# Nanobody mutations at the RelE interface

The target is the bacterial addiction module toxin RelE: MRIVNRQITDQAKRKYTDCKKSINCWITECEKVIWNTTQDIKNKYRTASFLHNNIVIFNIKGNTYRLVIKVAYKNKTVYIIWFGTHEDYQKKDWEKADKGATDE

The starting binder is a nanobody, numbered sequentially like the target: QVQLQESGGGLVQAGGSLRLSCAASGTIVSNVGMGWYRQAPGKERELVAGIYLFNVKAYADSVKSRFTISRDNAKNTVYLQMNSLKPEDTAVYYCAAEVGYVGTPDYWGQGTQVTVSS

Co-folded model of the target and the binder:
């Protein structure tokens, strides 16, 4: 997959130095493969969460960190959205669509 | 230097509406995670709403369907539309920015008081 918004993972490696190897491992694996469906991701990343609008949540360094992405399957592209600790992730309800937006 | 200026707070009766505005300078609101937080007396500051890349939005369960976060890129401003206000919504509301979309907010506004009377 092509990865866009790499500045977010670069910032994450600077802020959370203990996740650097785990982020680099995820980046390397993501760049080596093409995901055509959610099942392709789930086969490798069994604990990944799948939300509306092709948003996917990965566990990074066990359960310590969360990586939020958007997948464009047709364009074979991953957009980095957000990175943070498990605690910071839990404070956000990412599954709720806002009332003013229509998902489709 | 990122600066955030909230406006639109005030006193409102239960069931009423308010619209909060957050004018940003030193950053572009579409390039950072923007959010609204609130803090009631004796409570921790809590997320109310956030807006991220691709218009990905997040809300606290307590405000879902009543509050709407949005942004106007031309005015470099983020809004919180607050409908069906309840006394439990009384708090200081803070605009916040997550530079780099990593972790928690790095920059905070001064806050604006919202008071909902019964």

Every structure and binding outcome here comes from prediction, with nothing measured.

## CDR2, CDR3 and the target's strands

In the starting design, the binder's Val56 rests on the target's Trp94, while its Tyr101 packs against Ile8 and Trp82 and makes a backbone hydrogen bond with Phe83. What do V56I and Y101L do together?

The candidate is a better predicted binder and becomes the reference, the best design so far. Ile56 reaches the target's Ile55 and Ile81 as well as Trp94. Leu101 keeps Ile8 and the backbone bond but leaves Trp82, and the binder's Thr104 stops packing on Asp88. Fuller hydrophobic packing at 56 may help, though neither mutation can be credited separately.

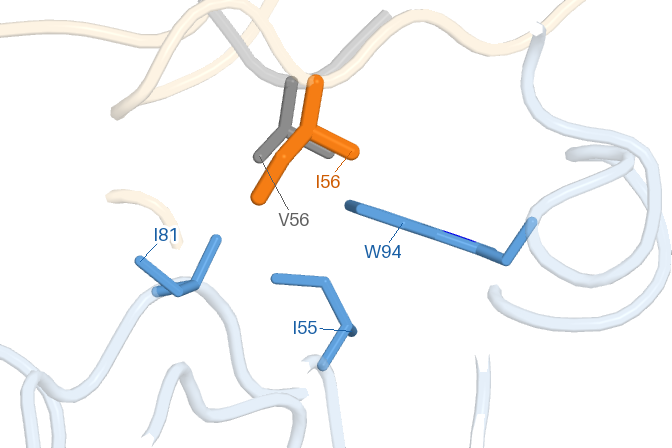
V56I beside the target's Ile55, Ile81 and Trp94, with the old side chain gray, the new one orange and target residues blue. Only one of the repeated predictions is pictured each time, with dashes for its possible hydrogen bonds; some don't hold up in repeat predictions, and the text doesn't count them.

The binder's Phe54 lies against the target's Lys70, Tyr79 and Ile81. How does F54I fare?

It ranks lower. Ile54 touches the same residues, while its neighbors shift: Leu53 trades the target's Ile81 for Asn5, and Ile56 picks up Lys70. A flat ring probably covers this strand surface better than a smaller, branched side chain.

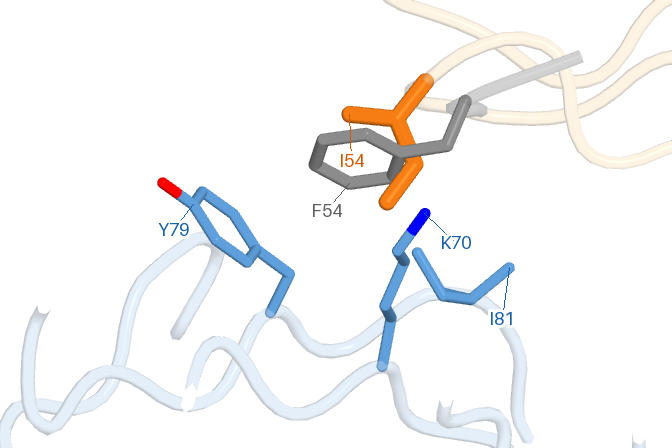
F54I with the target's Lys70, Tyr79 and Ile81.

The binder's Ala58 grazes the target's Lys92 and Asp93, and Val102 packs among Ile8, Gln11, Ala12, Lys15 and Tyr16. What follows from A58S with V102T?

The pair is predicted to stabilize the complex, and both mutations enter the reference. Ser58 remains a light contact. Thr102 packs on Gln11 and Ala12, and its backbone hydrogen-bonds to Lys15 and Tyr16. Leu101 gains the target's Trp82, although Gly103 loses its bonds to Trp82 and Phe83. Threonine keeps valine's shape while adding a hydroxyl, which may suit this partly polar site, but serine could also contribute.

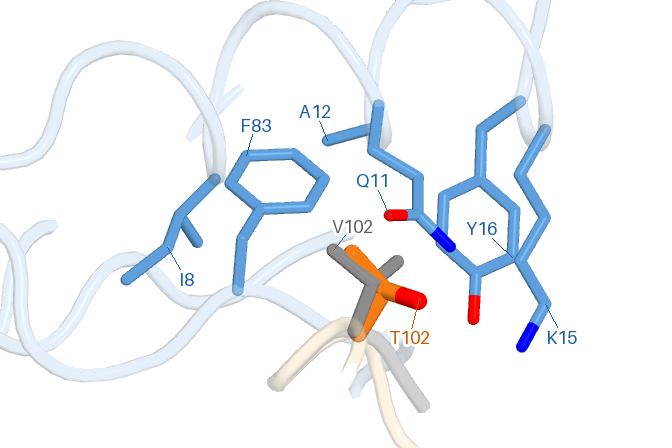
V102T among the target's Ile8, Gln11, Ala12, Lys15, Tyr16 and Phe83.

Now the binder's Ser58 brushes the target's Lys92 and Asp93, and Leu101 sits on Ile8 and Trp82. How does a candidate with S58I and L101I compare?

It underperforms in silico. Ile58 packs on Lys92 and Trp94, Ile101 preserves leucine's contacts, and the binder's Gly103 recovers its backbone bond to Phe83. These added contacts leave the decline unexplained.

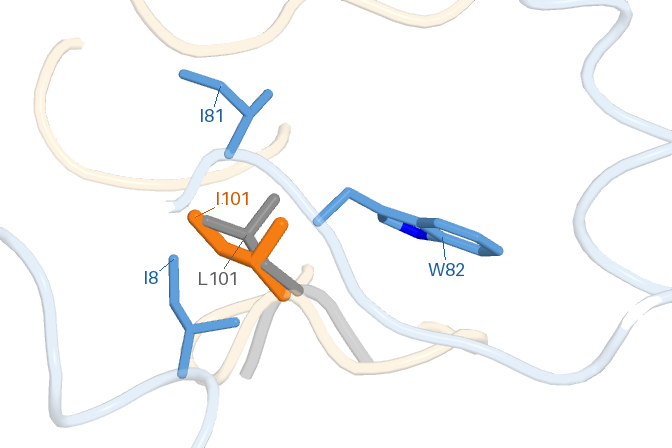
L101I near the target's Ile8, Ile81 and Trp82.

The binder's Tyr52 packs on the target's Lys92 and Trp94, while Glu98 hydrogen-bonds to Trp82 and forms a salt bridge with Lys92. What is the effect of Y52D plus E98P?

The candidate is a far poorer predicted binder, with no reliable binding arrangement. Aspartate lacks tyrosine's broad packing face, and proline cannot reproduce glutamate's polar bonds. Disturbing Lys92's partners together is a plausible cause, though either mutation might suffice.

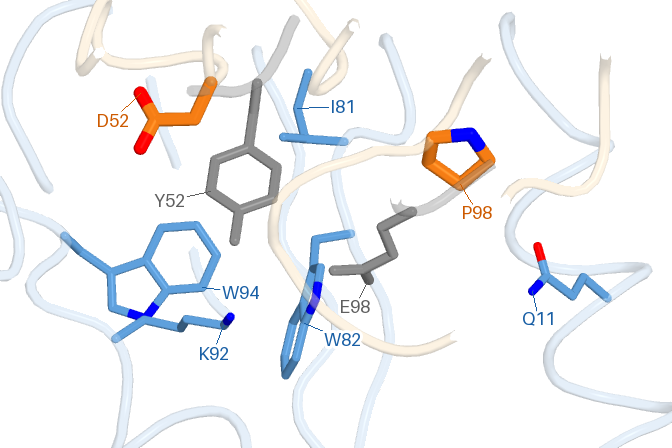
E98P and Y52D with the target's Gln11, Ile81, Trp82, Lys92 and Trp94.

## The rim and the CDR3 tip

The binder's Lys57 makes a backbone-to-backbone hydrogen bond with the target's Glu95. Does K57R change the prediction?

It is predicted to be tolerated, ranking about level, and the reference stays. Arg57 only skims the target's Ala97 and Gly100, while the binder's Gly103 regains its backbone bond to Phe83. One long, positive side chain seems as suitable as the other at this edge.

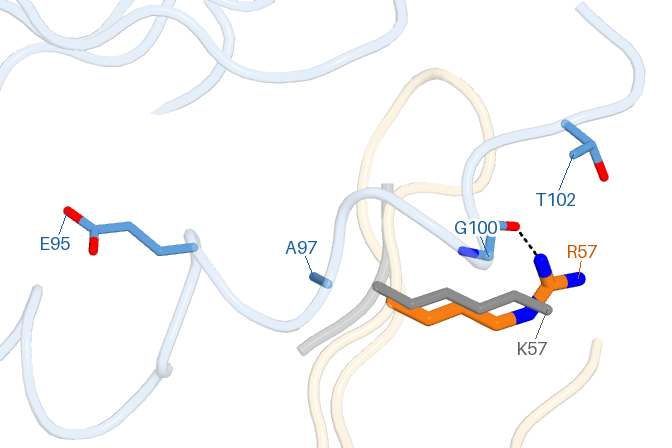
K57R near the target's Glu95, Ala97, Gly100 and Thr102.

In the reference, Ile56 packs on the target's Ile55 and Trp94, and Thr104 lies at the fringe of Lys15 and Asp88. Where do I56V and T104F place the candidate?

It ranks lower. Val56 retains both partners, and Phe104 packs on the target's Lys91. Valine may fill the hydrophobic patch less fully, or the ring may suit its charged surroundings poorly.

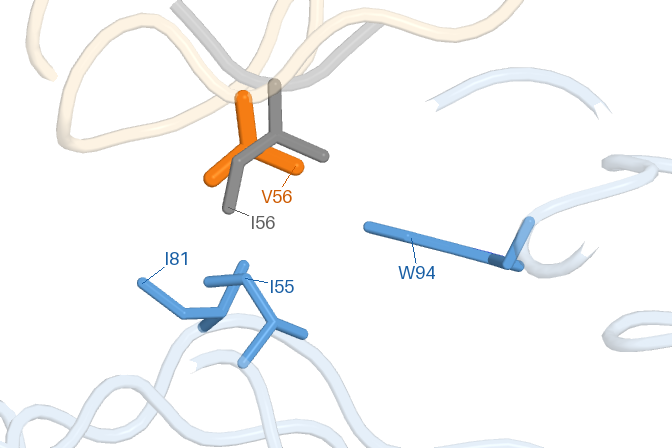
I56V beside the target's Ile55, Ile81 and Trp94.

What happens with S58K and L101M, which replace the binder's serine near the target's Lys92 and Asp93 and its leucine on Ile8 and Trp82?

They are predicted to destabilize the complex severely, and the binder cannot be placed with confidence. Lys58 could crowd or repel the target's Lys92, and flexible methionine may fit less snugly than leucine, but both ideas remain conjecture.

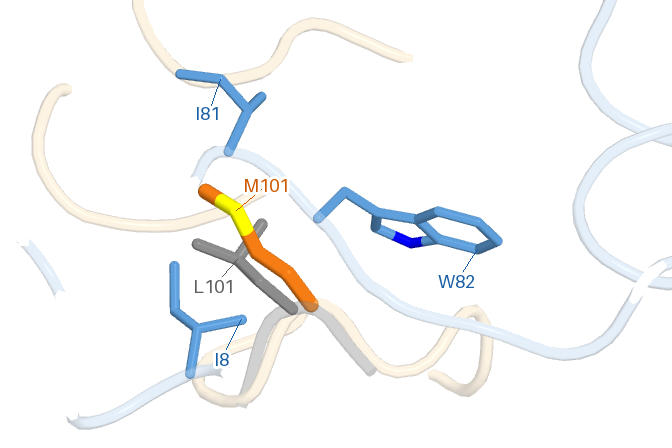
L101M, with the variant laid onto the earlier design's pose, near the target's Ile8, Ile81 and Trp82.

The binder's Gly100 makes only glancing contact with the target's Ile8 and Gln11. What does G100R do?

The candidate ranks about the same and is not carried forward. Arg100 packs on Gln11, so there appears to be room for a long side chain, with no evident reward for the contact.

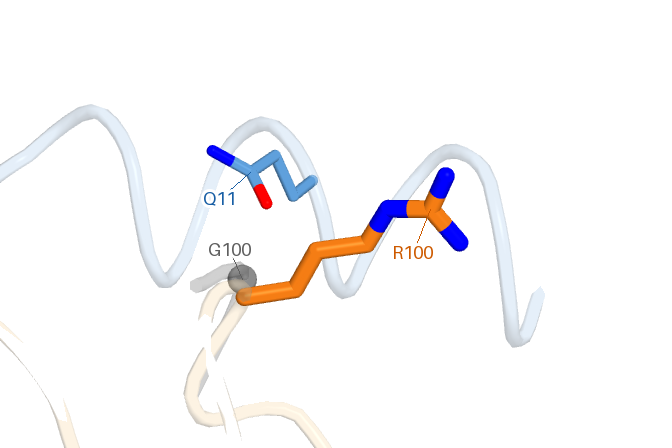
G100R beside the target's Gln11.

The binder's Phe54 covers the target's Lys70, Tyr79 and Ile81, and Thr102 nestles against Gln11 and Ala12. How do F54I and T102M perform together?

They are predicted to be highly damaging, leaving no trustworthy model of the complex. F54I was already unfavorable alone. The steeper fall here suggests that methionine adds a problem, perhaps by being too long for the space beside the helix.

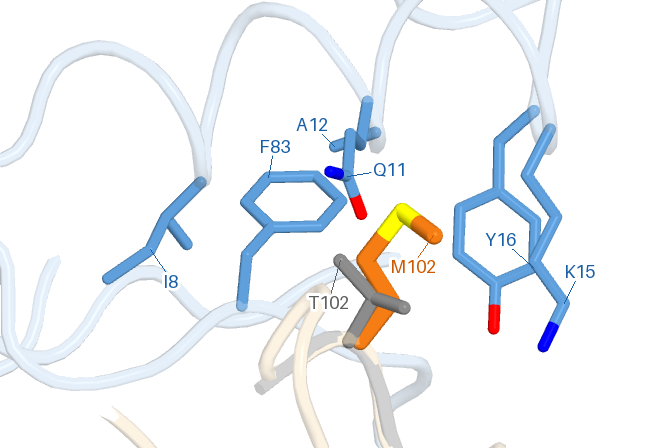
T102M among the target's Ile8, Gln11, Ala12, Lys15, Tyr16 and Phe83.

The binder's Tyr59 has only slight contact with the target's Asp93 and Glu95. What should be expected of Y59E?

This candidate outperforms the reference in silico by a wide margin and replaces it. Glu59 merely grazes Asp93 and Ala97. The gain belongs to this mutation, yet the contacts do not explain it, especially as it puts a negative charge near an aspartate.

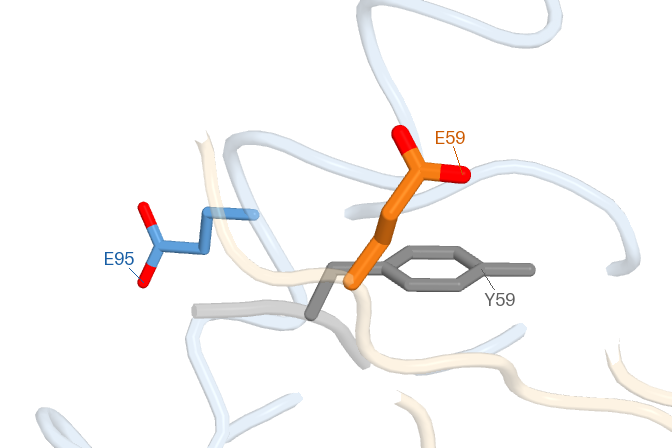
Y59E near the target's Glu95.

The binder's Leu53 packs on the target's Ile81. Thr102 packs on Gln11 and Ala12, with backbone bonds to Lys15 and Tyr16. What results from L53V and T102S?

The candidate ranks far lower. Val53 still meets Ile81. Ser102 keeps the backbone bonds and adds a hydrogen bond to Lys15, but no longer packs on the helix. Threonine's methyl group may matter more than the extra bond, although L53V could share the cost.

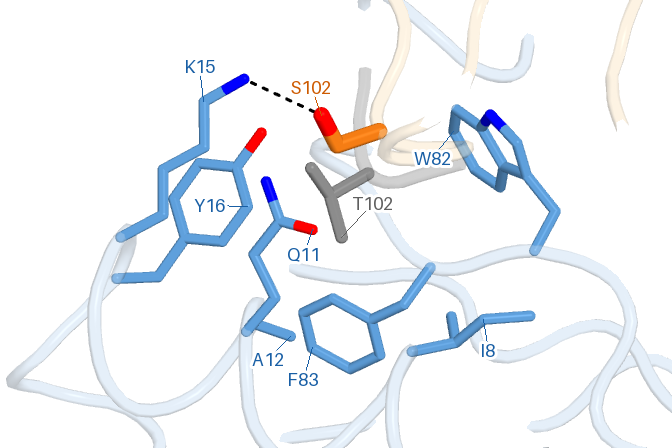
T102S with the target's Ile8, Gln11, Ala12, Lys15, Tyr16, Trp82 and Phe83.

In the present reference, Lys57 lightly touches the target's Trp94 and Ala97, and Thr104 brushes Asp88. How does K57R fare alongside T104E?

The combination is predicted to destabilize the complex greatly. Arg57 makes a backbone bond with Ala97, and the binder's Thr102 gains packing on Ile8. Glu104 forms a salt bridge with the target's Lys91 but also comes close to Asp88. Since K57R alone was neutral earlier, repulsion between these acids is the likelier cause.

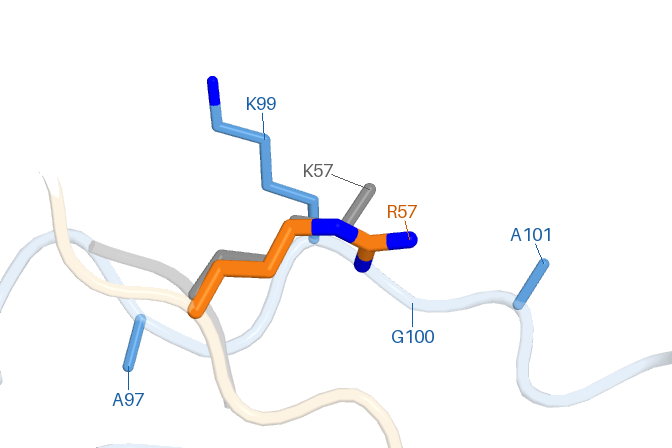
K57R near the target's Ala97, Lys99, Gly100 and Ala101.

## The surface around the target's Trp82

The binder's Leu101 packs on the target's Ile8 and Trp82, and the backbone of Gly103 hydrogen-bonds to Lys92. What comes of L101Y with G103H?

This is a much poorer predicted binder, and its position on the target is uncertain. Tyrosine was accommodated in the starting design, so histidine may be crowding the loop or restricting a bend that glycine allows. The ring at 101 may carry its own cost.

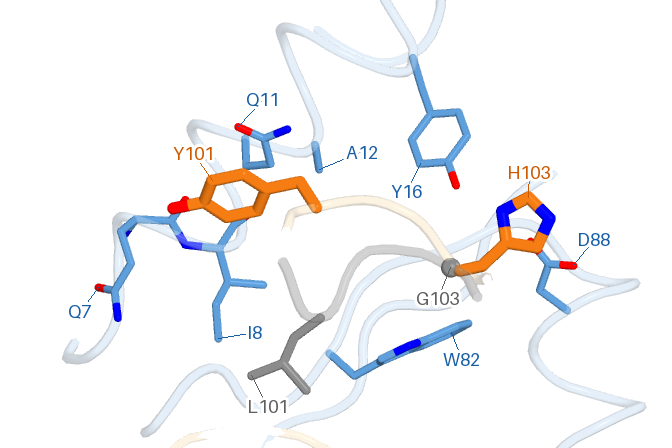
G103H and L101Y, with the variant laid onto the earlier design's pose, near the target's Gln7, Ile8, Gln11, Ala12, Tyr16, Trp82 and Asp88.

What about L101F alone, replacing the binder's leucine against the target's Ile8 and Trp82?

It underperforms badly in silico. Phe101 keeps both partners and the backbone bond to Phe83, so no lost contact accounts for the result. The site may fit leucine's shape better than a rigid ring, consistent with the earlier gain that included Y101L.

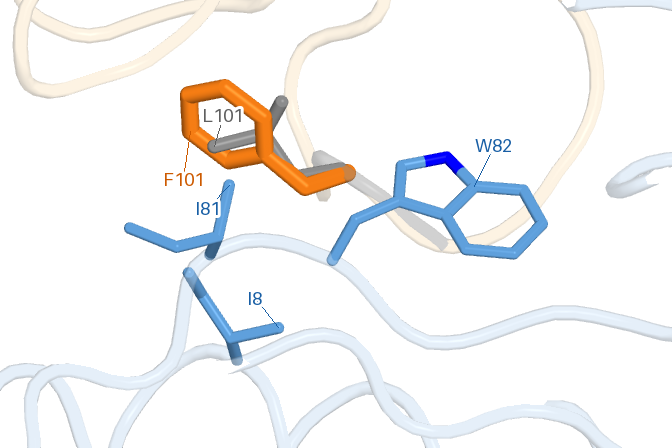
L101F with the target's Ile8, Ile81 and Trp82.

The binder's Tyr52 hydrogen-bonds to the target's Lys92 and packs on it and Trp94, while Leu101 lies on Ile8 and Trp82. How do Y52H and L101R affect the candidate?

They are predicted to be severely damaging, and no convincing pose emerges. Histidine lacks tyrosine's reach and hydroxyl, while arginine brings charge to a hydrophobic contact. Either could be responsible.

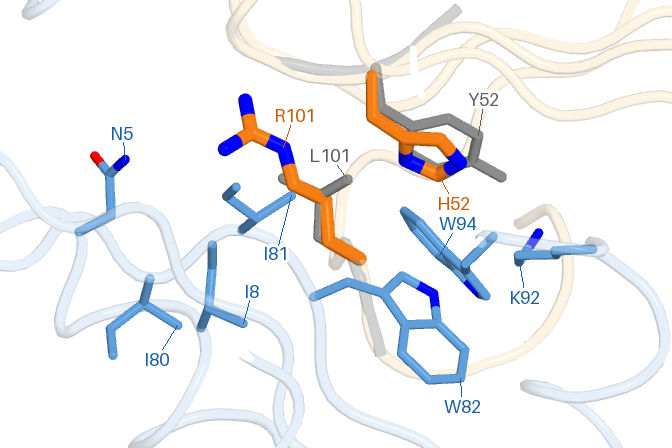
L101R and Y52H with the target's Asn5, Ile8, Ile80, Ile81, Trp82, Lys92 and Trp94.

## CDR2 beside the target's Ile81 and Trp94

The binder's Leu53 rests on the target's Ile81, and Lys57 skims Trp94 and Ala97. What do L53P and K57R bring?

The pair is predicted to be advantageous and joins the reference. Pro53 hardly meets Ile81, Arg57 stays peripheral near Asp93, Trp94 and Ala97, and the binder's Asp61 now packs on Lys96. Proline may steady the loop. The earlier neutral result for K57R points toward L53P, though the background has since changed.

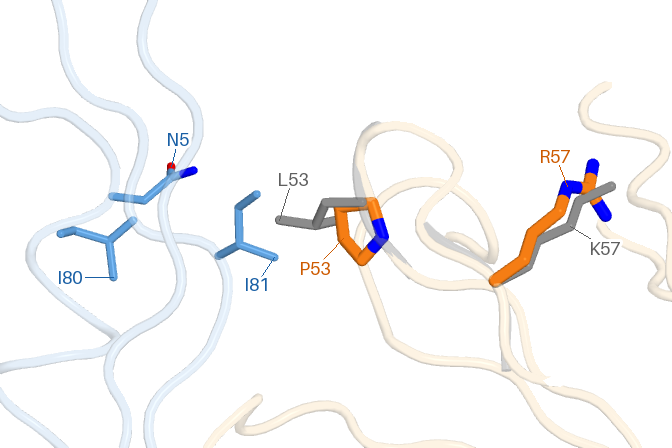
K57R and L53P, with the target's Asn5, Ile80 and Ile81 drawn.

The binder's Ile56 now packs on the target's Ile55, Ile81 and Trp94. How does I56F compare?

It is predicted to be tolerated, with essentially no change in rank, and isoleucine stays. Phe56 keeps Ile55 and Trp94, reaches Leu51 and Val68, and gives up Ile81. The binder's Ser58 also loses a hydrogen bond it makes to Trp94 in the reference. These gains and losses may cancel.

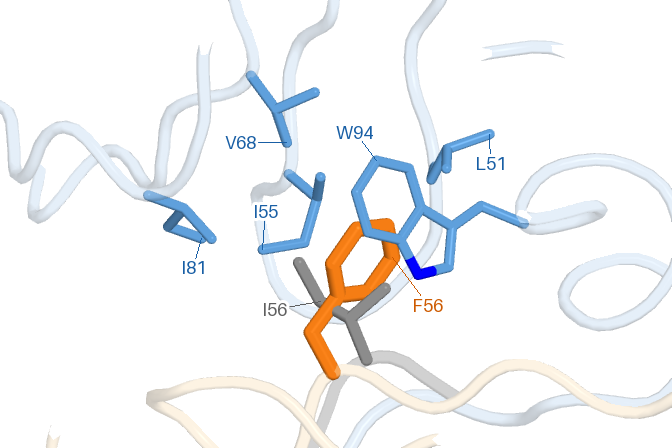
I56F among the target's Leu51, Ile55, Val68, Ile81 and Trp94.

The binder's Pro53 just reaches the target's Ile81, while Ile56 packs on Ile55, Ile81 and Trp94. What happens when P53L and I56V restore the starting residues?

The candidate ranks lower. Leu53 packs on Ile81 again, but Val56 loses that contact, and Ser58 no longer hydrogen-bonds to Trp94. Reduced packing at 56 and a looser loop are both plausible causes.

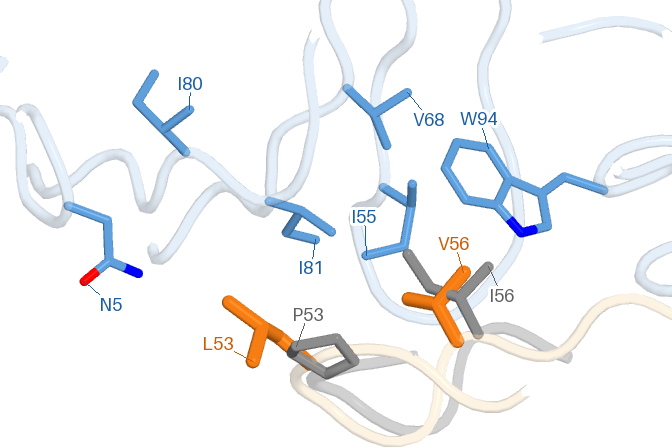
I56V and P53L with the target's Asn5, Ile55, Val68, Ile80, Ile81 and Trp94.

## The whole interface

The best design carries L53P, V56I, K57R, A58S, Y59E, Y101L and V102T. It is a far better predicted binder than the start, with a confidently modelled interface.

Its sequence is: QVQLQESGGGLVQAGGSLRLSCAASGTIVSNVGMGWYRQAPGKERELVAGIYPFNIRSEADSVKSRFTISRDNAKNTVYLQMNSLKPEDTAVYYCAAEVGLTGTPDYWGQGTQVTVSS

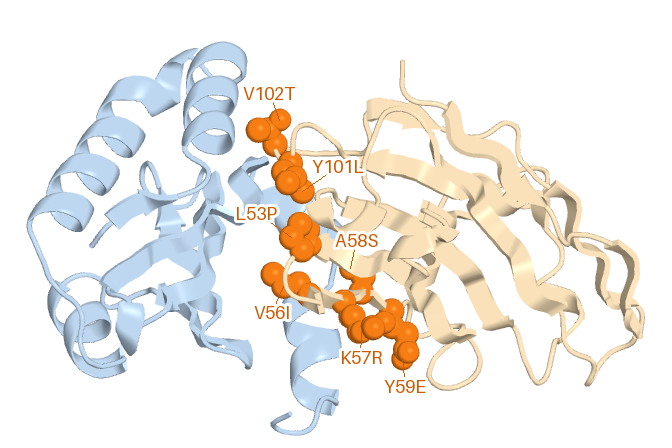
The whole final complex, with the target pale blue, the binder pale orange and side chains that differ from the start as orange spheres.

Against RelE, the predictions favor hydrophobic coverage of the strands and Trp94. The binder's Phe54 supplies a ring over the target's Lys70, Tyr79 and Ile81. At binder position 56, isoleucine and phenylalanine serve about equally, while valine appears less suitable.

The target's Lys92 is a hub in the modelled complex. The binder's Leu47 and Tyr52 pack on it, Glu98 forms a salt bridge, and Tyr52, Ser58 and the Gly103 backbone provide hydrogen bonds. Tyr52 and Glu98 also engage Trp82, and Asp61 pairs with Lys96 nearby. The predictions favor keeping this network, including small residues at 58 and 103, although its replacements were tried only in pairs.

In CDR3, they favor leucine at 101 against the target's Ile8 and Trp82, with its backbone bonded to Phe83, and compact, branched threonine at 102 against Gln11 and Ala12. Glutamate at binder position 59 brings a large, unexplained predicted gain, and proline probably helps at 53. Positions 57 and 100 accept arginine with little effect.

The clearest mutations to avoid are F54I and L101F, each unfavorable alone. Paired results also caution against charge at 101, methionine or serine at 102, and a ring or an acid at 104 near the target's Asp88. Throughout, an added contact or salt bridge does not by itself make a better predicted binder.